An isoleucine ends the target chain, and the starting nanobody sits against it and the neighbouring strands while also reaching across to a helix near the N-terminus. The target is an SDR family NAD(P)-dependent oxidoreductase from Bacillus haynesii. Nothing here has been tested at the bench: the structures and all effects on binding are a model's predictions.

Target sequence: MKKAMIIGASFGIGKALAKQLSAAGVEVGLAARRYELLAKLRDDLPGPSYIKKVDTADSERSSILLKELLDEMNWADAVFICSGVGYLEGEMDWSKEKETIDVNVTGFVSCSNVLMEHFIENGRGHLVGISSIAALRGSGGAVTYAASKAFVSNYLKGLRQKVKKLGCDEIAVTEI

Starting nanobody: EVQLVESGGGLVQAGGSLRLSCVASGINFEYAILAWYRQPPGNERDWVATIIDDVTDYADSVKGRFTVSRDNAKNTLYLQMNSLEPEDTATYYCWDIIHNIWGQGTLVTVSS

Predicted starting complex, target first:
């Protein structure tokens, strides 16, 4: 692994990945909603990095912006999809459930498509999905969050089988 | 040259505990991104736990029973397994994400 994109890089596991990968000599492309946090993270990294303000809840716009980030990086051989949200159980709240679906399901698939297209073009790459690292604010118990974790886990299994059927032996798909 | 060596597997009765170790060499262990996987007999390799610096995460099937940890002074990754069930029977592997290196595995058998 030499050049990785991290989607959801501004806090939590995504921020930890950025720091560890850069310290290990991996160049990193950083995508998240809050540009100021990305700029601060970039300035703290020991190696080369690229940043892009991306909101994966808007899958059309995020697809364009992720392609722009890839162009700025020239290429990537790995992606860590760390974007995720979750809400504490209790009252049913459509706007929170919708946000969870837009980020954890639609956004996840959209990001996966952009990077998988890139890896197929290059004949190699590693897509790493992080199904249980959603930024939980309290204990997880929300129905939509739990369902989105099951979706991501199953999606990654299907994507791994698809890559095998396409004969792309140098492309890996991993859940962590 | 990167090497990962798992140990601590064995036969244990249901409800028992084991602690697995993974000793790493040839890497800067402080910056390693490490995970545990398991392969049940006749099945595919399943994710168990990940540690990135001090951030940990677990598969739902092991949450509350398993704890991943690391000792940088010993270049060692640990998996503490409590309240073991027969379904936990598998070969357990450690994995270095950055180098894509797997250990040889250590067998855990949980008897009823």
């Amino acid at each position: 692994m030499k050049k990785a994109m991290i989607i959801g890089a501004s806090f939590g596991i995504g921020k930890a990945l950025a720091k560890q990968l850069s310290a290990a000599g991996v160049e990193v492309g950083l995508a998240a909603r809050r540009y100021e946090l990305l700029a601060k993270l970039r300035d703290d990294l020991p190696g080369p990095s690229y940043i892009k303000k991306v909101d994966t809840a808007d899958s059309e716009r995020s697809s364009i912006l992720l392609k722009e980030l890839l162009d700025e990086m020239n290429w990537a051989d790995a992606v860590f999809i760390c974007s995720g949200v979750g809400y504490l159980e209790g009252e049913m709240d459509w706007s929170k459930e919708k946000e969870t679906i837009d980020v954890n399901v639609t956004g996840f698939v959209s990001c996966s498509n952009v990077l998988m297209e890139h890896f197929i073009e290059n004949g190699r790459g590693h897509l790493v999905g992080i199904s249980s690292i959603a930024a939980l604010r309290g204990s997880g118990g929300a129905v939509t969050y739990a369902a989105s974790k099951a979706f991501v886990s199953n999606y990654l299994k299907g994507l791994r089988q698809k890559v095998k059927k396409l004969g792309c032996d140098e492309i890996a798909v991993t859940e962590i | 040259e990167v090497q990962l060596v798992e140990s601590g597997g064995g036969l244990v009765q249901a409800g028992g505990s084991l602690r697995l170790s993974c000793v790493a060499s040839g890497i800067n262990f402080e910056y390693a991104i490490l995970a545990w996987y398991r392969q049940p007999p006749g099945n595919e390799r399943d994710w168990v736990a990940t540690i990135i610096d001090d951030v940990t995460d677990y598969a739902d099937s092991v949450k509350g029973r398993f704890t991943v940890s690391r000792d940088n002074a010993k270049n060692t990754l640990y998996l503490q397994m409590n309240s073991l069930e027969p379904e936990d029977t598998a070969t357990y592997y450690c994995w270095d994400i950055i180098h894509n290196i797997w250990g040889q595995g250590t067998l855990v058998t949980v008897s009823s």

Residues are numbered sequentially along each chain, without an antibody numbering scheme. Every mutation is in the binder, and each variant is compared with the reference, the best design up to that point.

## Y31N in CDR1

Y31N leaves predicted affinity about where it was. The binder's Tyr31 rests on Ala23 in the target helix. Asparagine keeps that contact, adds target Ala24 and donates a hydrogen bond to the Ala23 backbone. An exposed hydrogen bond often just replaces one with water, which may be why it earns nothing here. The starting design remains the reference.

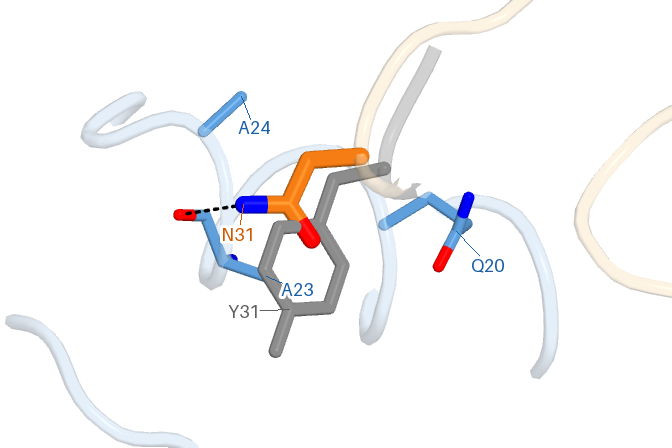
Y31N beside target Gln20, Ala23 and Ala24, with the old side chain in gray, the new one in orange and target residues in blue. In every panel, a dashed line is a polar contact in that particular model; only those that persist from model to model count as bonds in the text.

## I52T in CDR2

With I52T, predicted affinity is far lower. The binder's Ile52 packs against target Ile13, Ala16 and Leu17, a nonpolar stretch of the same helix. Threonine is also branched, but it is smaller and carries a hydroxyl. The model cannot place this variant with confidence, so its contacts are unknown, though a poorer match to the greasy patch is a plausible cause. Ile52 stays.

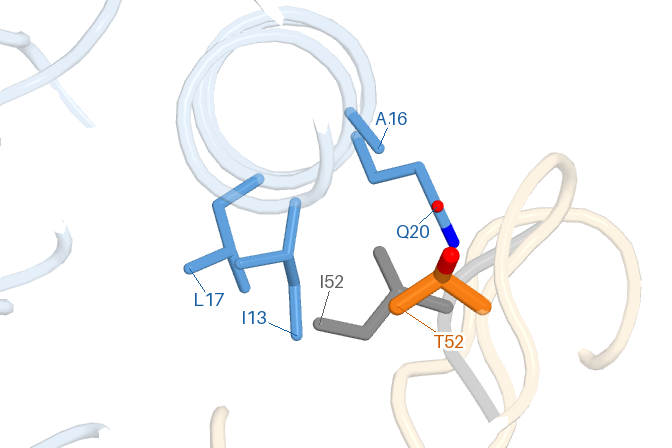
I52T with target Ile13, Ala16, Leu17 and Gln20.

## A32P in CDR1

A32P is expected to hurt binding. Alanine and proline both just graze target Gln20, but the binder's nearby Glu30 loses its backbone hydrogen bond to that residue. Proline restricts the backbone and may shift the loop enough to break the bond. The mutation is dropped.

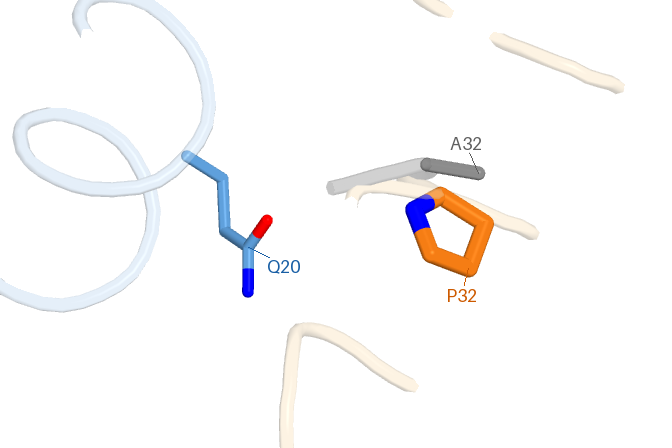
A32P next to target Gln20.

## I98F in CDR3

Predicted affinity falls sharply with I98F. In the reference, the binder's Ile98 lies against target Leu21, whereas the phenylalanine variant has no reliable bound structure to inspect. Both side chains are hydrophobic, so shape is the likelier problem: a broad, rigid ring may not fit where isoleucine does. Ile98 is retained.

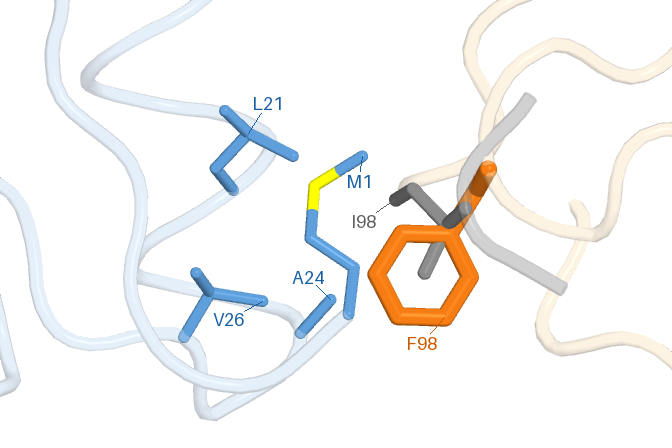
I98F among target Met1, Leu21, Ala24 and Val26.

## D57L in CDR2

D57L is expected to help binding. The binder's Asp57 makes a hydrogen bond to target Ser132, which leucine gives up to pack against target Ile13 and Ala134. Holding a charge beside nonpolar groups costs it some of its water, and one hydrogen bond probably does not repay that cost. This variant becomes the reference.

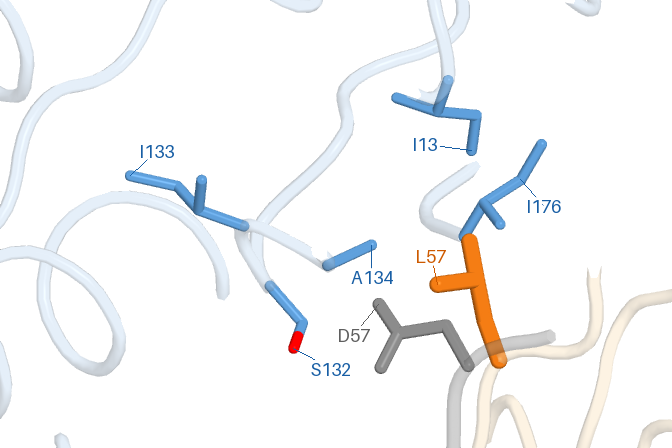
D57L with target Ile13, Ser132, Ile133, Ala134 and Ile176.

## L57T in CDR2

L57T makes no appreciable difference to predicted affinity. Threonine still reaches target Ile13, although it loses leucine's contact with Ala134. This suggests that the earlier gain comes from removing the charge or covering Ile13, and does not require leucine in particular. The reference keeps Leu57.

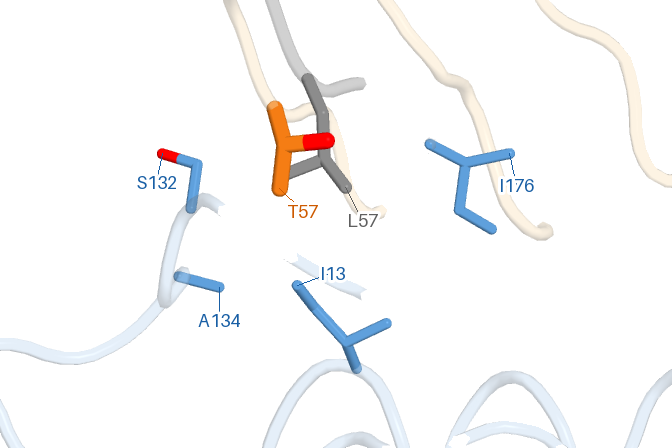
L57T near target Ile13, Ser132, Ala134 and Ile176.

## Y31I in CDR1

Y31I is expected neither to help nor to hurt. In the current reference, the binder's Tyr31 touches both Ala23 and Ala24 of the target, and isoleucine covers the same pair. These small residues apparently have no special need for an aromatic partner. The reference is unchanged.

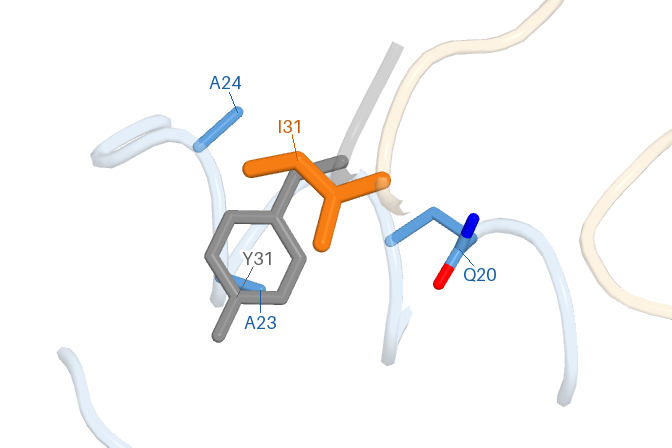
Y31I facing target Gln20, Ala23 and Ala24.

## I52M in CDR2

Predicted affinity is lower with I52M. Methionine preserves the packing on target Ile13, Ala16 and Leu17, but misses Gln20, which the binder's Ile52 also touches in this reference. It is hydrophobic, yet unbranched and more flexible. Taken with the threonine result, this suggests that the helix favors both the shape and the nonpolar character of isoleucine, which stays.

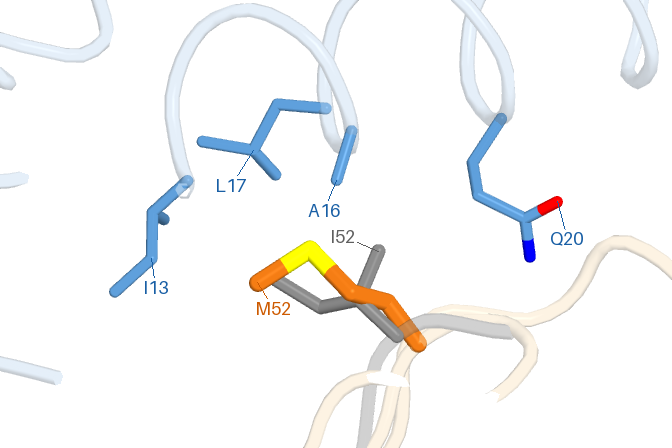
I52M against target Ile13, Ala16, Leu17 and Gln20.

## T50K in CDR2

T50K is expected to hurt binding badly. The binder's Thr50 packs on the target's terminal Ile176. Lysine keeps that contact, reaches target Ile13 and forms a hydrogen bond to the Ile176 backbone, so the contacts alone do not explain the loss. A long, charged side chain between two isoleucines may pay more in crowding and lost hydration than it recovers. Thr50 is kept.

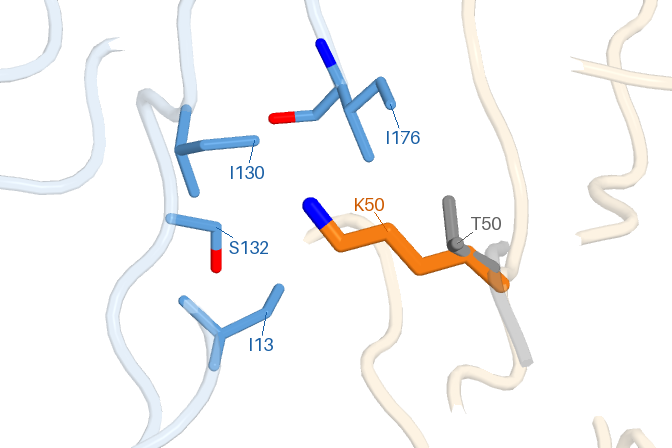
T50K with target Ile13, Ile130, Ser132 and Ile176.

## Y31V in CDR1

Y31V gives a higher predicted affinity. Valine sits on target Ala23 and Ala24 just as tyrosine does, while the binder's Leu57 slips away from target Ala134. Nothing in these contacts accounts for the gain. A compact nonpolar side chain may suit the spot, although the neutral result for isoleucine shows how fine that distinction would have to be. Val31 joins Leu57 in the new reference.

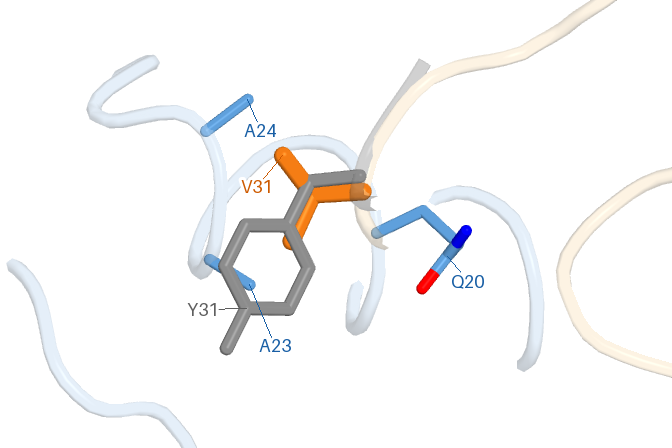
Y31V beside target Gln20, Ala23 and Ala24.

## N100D in CDR3

Predicted affinity holds steady with N100D. Neither asparagine nor aspartate makes a lasting contact with the target here, so the added charge probably stays in water. Elsewhere, the binder's Thr50 picks up packing on target Ile176, with no evident benefit. The mutation is not carried forward.

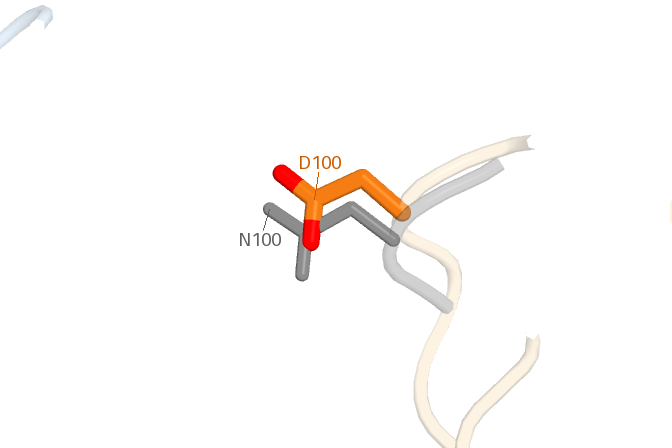
N100D, with no target residue close enough to be drawn.

## D53N in CDR2

D53N has no clear effect on predicted affinity. The binder's Asp53 leans on target Gln20, and the similarly shaped asparagine does the same. That contact seems indifferent to charge, so removing an aspartate is not automatically useful. Asp53 stays.

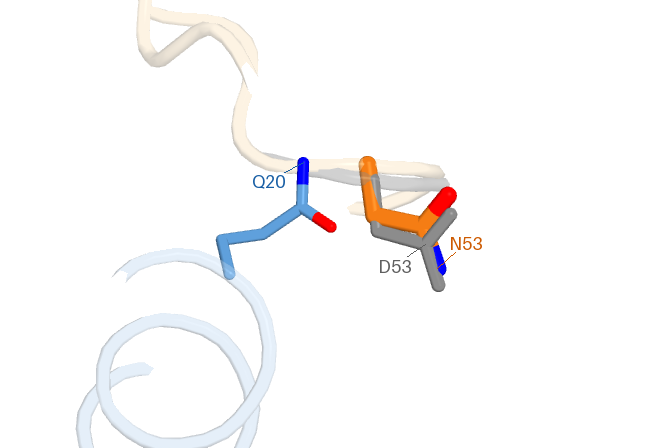
D53N alongside target Gln20.

## W95K in CDR3

For W95K, predicted affinity is higher. The binder's Trp95 lies across target His126 and Thr174. Lysine lets go of His126, but still packs on Thr174 and adds a hydrogen bond to it. Its hydrocarbon stem and charged tip suit a threonine, which offers both a methyl and a hydroxyl.

Other contacts shift too. Binder Asp46 gains a salt bridge with target Lys157, binder Trp47 and Thr50 gain packing on target Glu175 and Ile176 respectively, and binder Ile33 leaves target Gln20. Removing the bulky ring may let the nanobody settle closer to the last strand, so the new hydrogen bond need not be the whole explanation. The reference now carries Val31, Leu57 and Lys95.

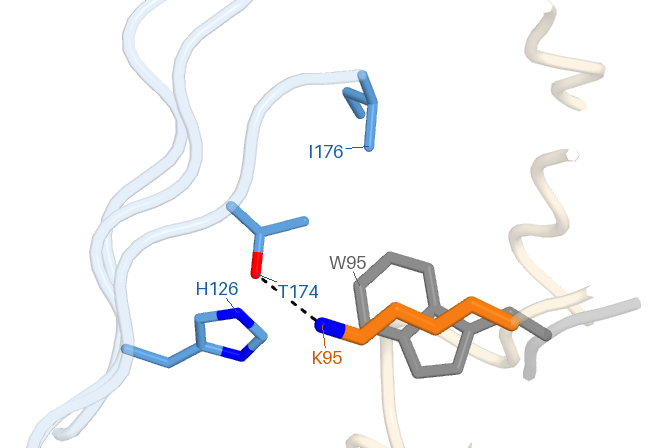
W95K with target His126, Thr174 and Ile176.

## L57T alongside Val31 and Lys95

L57T, made in this newer reference, leaves predicted affinity essentially unchanged. This time leucine and threonine both pack on target Ile13 and Ala134. Agreement in two backgrounds supports the idea that either uncharged side chain can serve here. Leu57 remains.

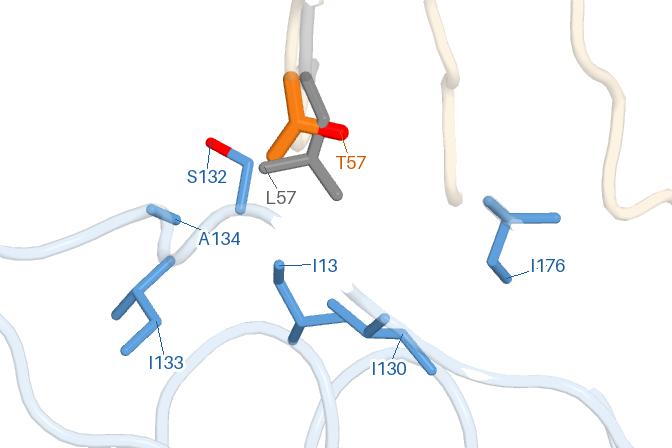
L57T among target Ile13, Ile130, Ser132, Ile133, Ala134 and Ile176.

## I33R in CDR1

I33R is expected to hurt a great deal. The binder's Ile33 nestles against target Leu17, Leu21 and Phe80, where helix meets sheet. With arginine, the nanobody adopts a different pose and the new side chain lies on target Thr174 instead. The hydrophobic cluster offers no partner for a positive charge, which probably drives the rearrangement. Ile33 is retained.

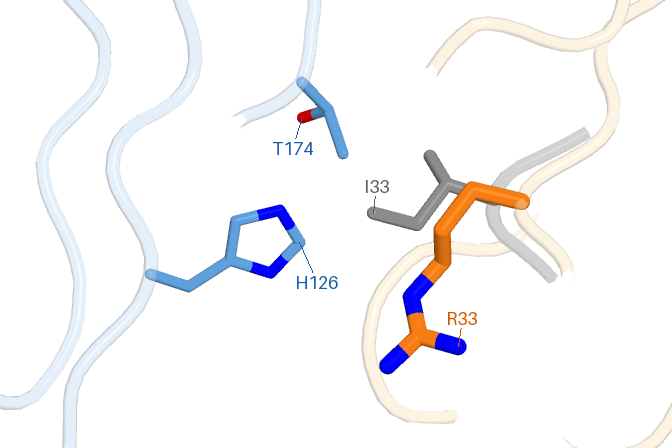
I33R near target His126 and Thr174, with the old binder laid onto the new pose.

## V55P in CDR2

V55P comes out level with the reference in predicted affinity. The binder's Val55 only brushes target Ile13, Ala16 and Ala134. Proline packs more firmly on the first two, and binder Ile33 regains target Gln20. The loop seems to tolerate proline here, but the extra packing brings no clear return, and Val55 stays.

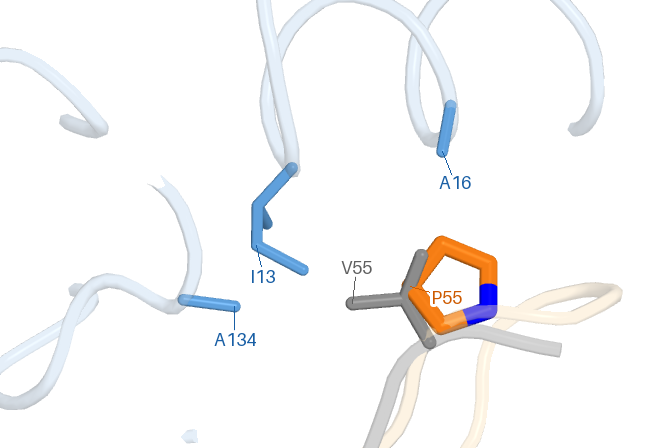
V55P beside target Ile13, Ala16 and Ala134.

## A35W in CDR1

With A35W, predicted affinity is much lower. The binder's Ala35 scarcely reaches target Ile176, whereas tryptophan packs on target Phe80, Val128 and Ile176. Binder Ile33 also gains target Gln20, and the backbone of binder Ile98 forms a hydrogen bond with that of target Met1.

Against this, binder Ile33 loses target Leu17, binder Tyr37 loses its hydrogen bond to the target's Glu175 backbone, and the salt bridge from binder Asp46 to target Lys157 breaks. The ring probably acts as a wedge, making contacts of its own while displacing others. Ala35 is kept.

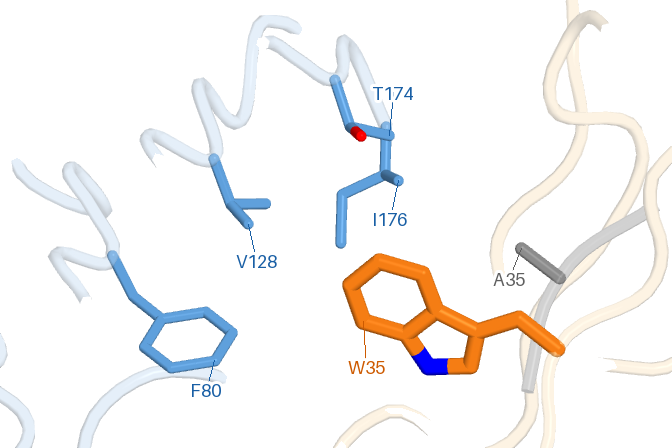
A35W with target Phe80, Val128, Thr174 and Ile176.

## The resulting design

The best design overall combines Y31V, D57L and W95K. Its predicted affinity is far higher than that of the starting nanobody, and the model is confident about its interface.

Final nanobody: EVQLVESGGGLVQAGGSLRLSCVASGINFEVAILAWYRQPPGNERDWVATIIDDVTLYADSVKGRFTVSRDNAKNTLYLQMNSLEPEDTATYYCKDIIHNIWGQGTLVTVSS

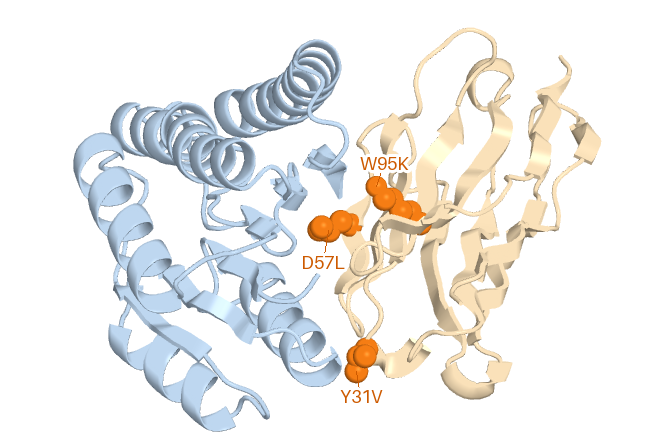
The whole final complex, with the target in pale blue, the binder in pale orange and the side chains that differ from the start as orange spheres.

## What this target wants

The predictions favor a core of branched, nonpolar side chains. Binder Ile33 covers target Leu17, Leu21 and Phe80, binder Ile52 lies along the helix by Ala16 and Leu17, and binder Ile98 meets Leu21. Every replacement tried at these positions is expected to hurt. Nearby, binder position 57 does better with uncharged leucine or threonine against target Ile13 than with aspartate. Valine is the best residue tried at binder position 31, opposite target Ala23 and Ala24.

Around the target's terminal Ile176, the predictions favor keeping binder Ala35 and Thr50 small, and a lysine at binder position 95 that can bond to target Thr174. Binder Trp47 and Ile97 add packing on Ile176. The framework supplies polar links, from binder Tyr37, Glu44, Asp46 and Asp60 to the target's Glu175 backbone, Gln161, Lys157 and Lys149 respectively, though these binder positions are untested by mutation. The conservative changes at binder positions 53 and 100, and proline at 55, make little predicted difference.

The changes to avoid, on these predictions, are long charged side chains at binder positions 33 and 50, aromatic bulk at 35 and 98, and proline at 32. Added contacts are no guarantee of higher predicted affinity, particularly when they bury a charge or displace contacts the binder already makes.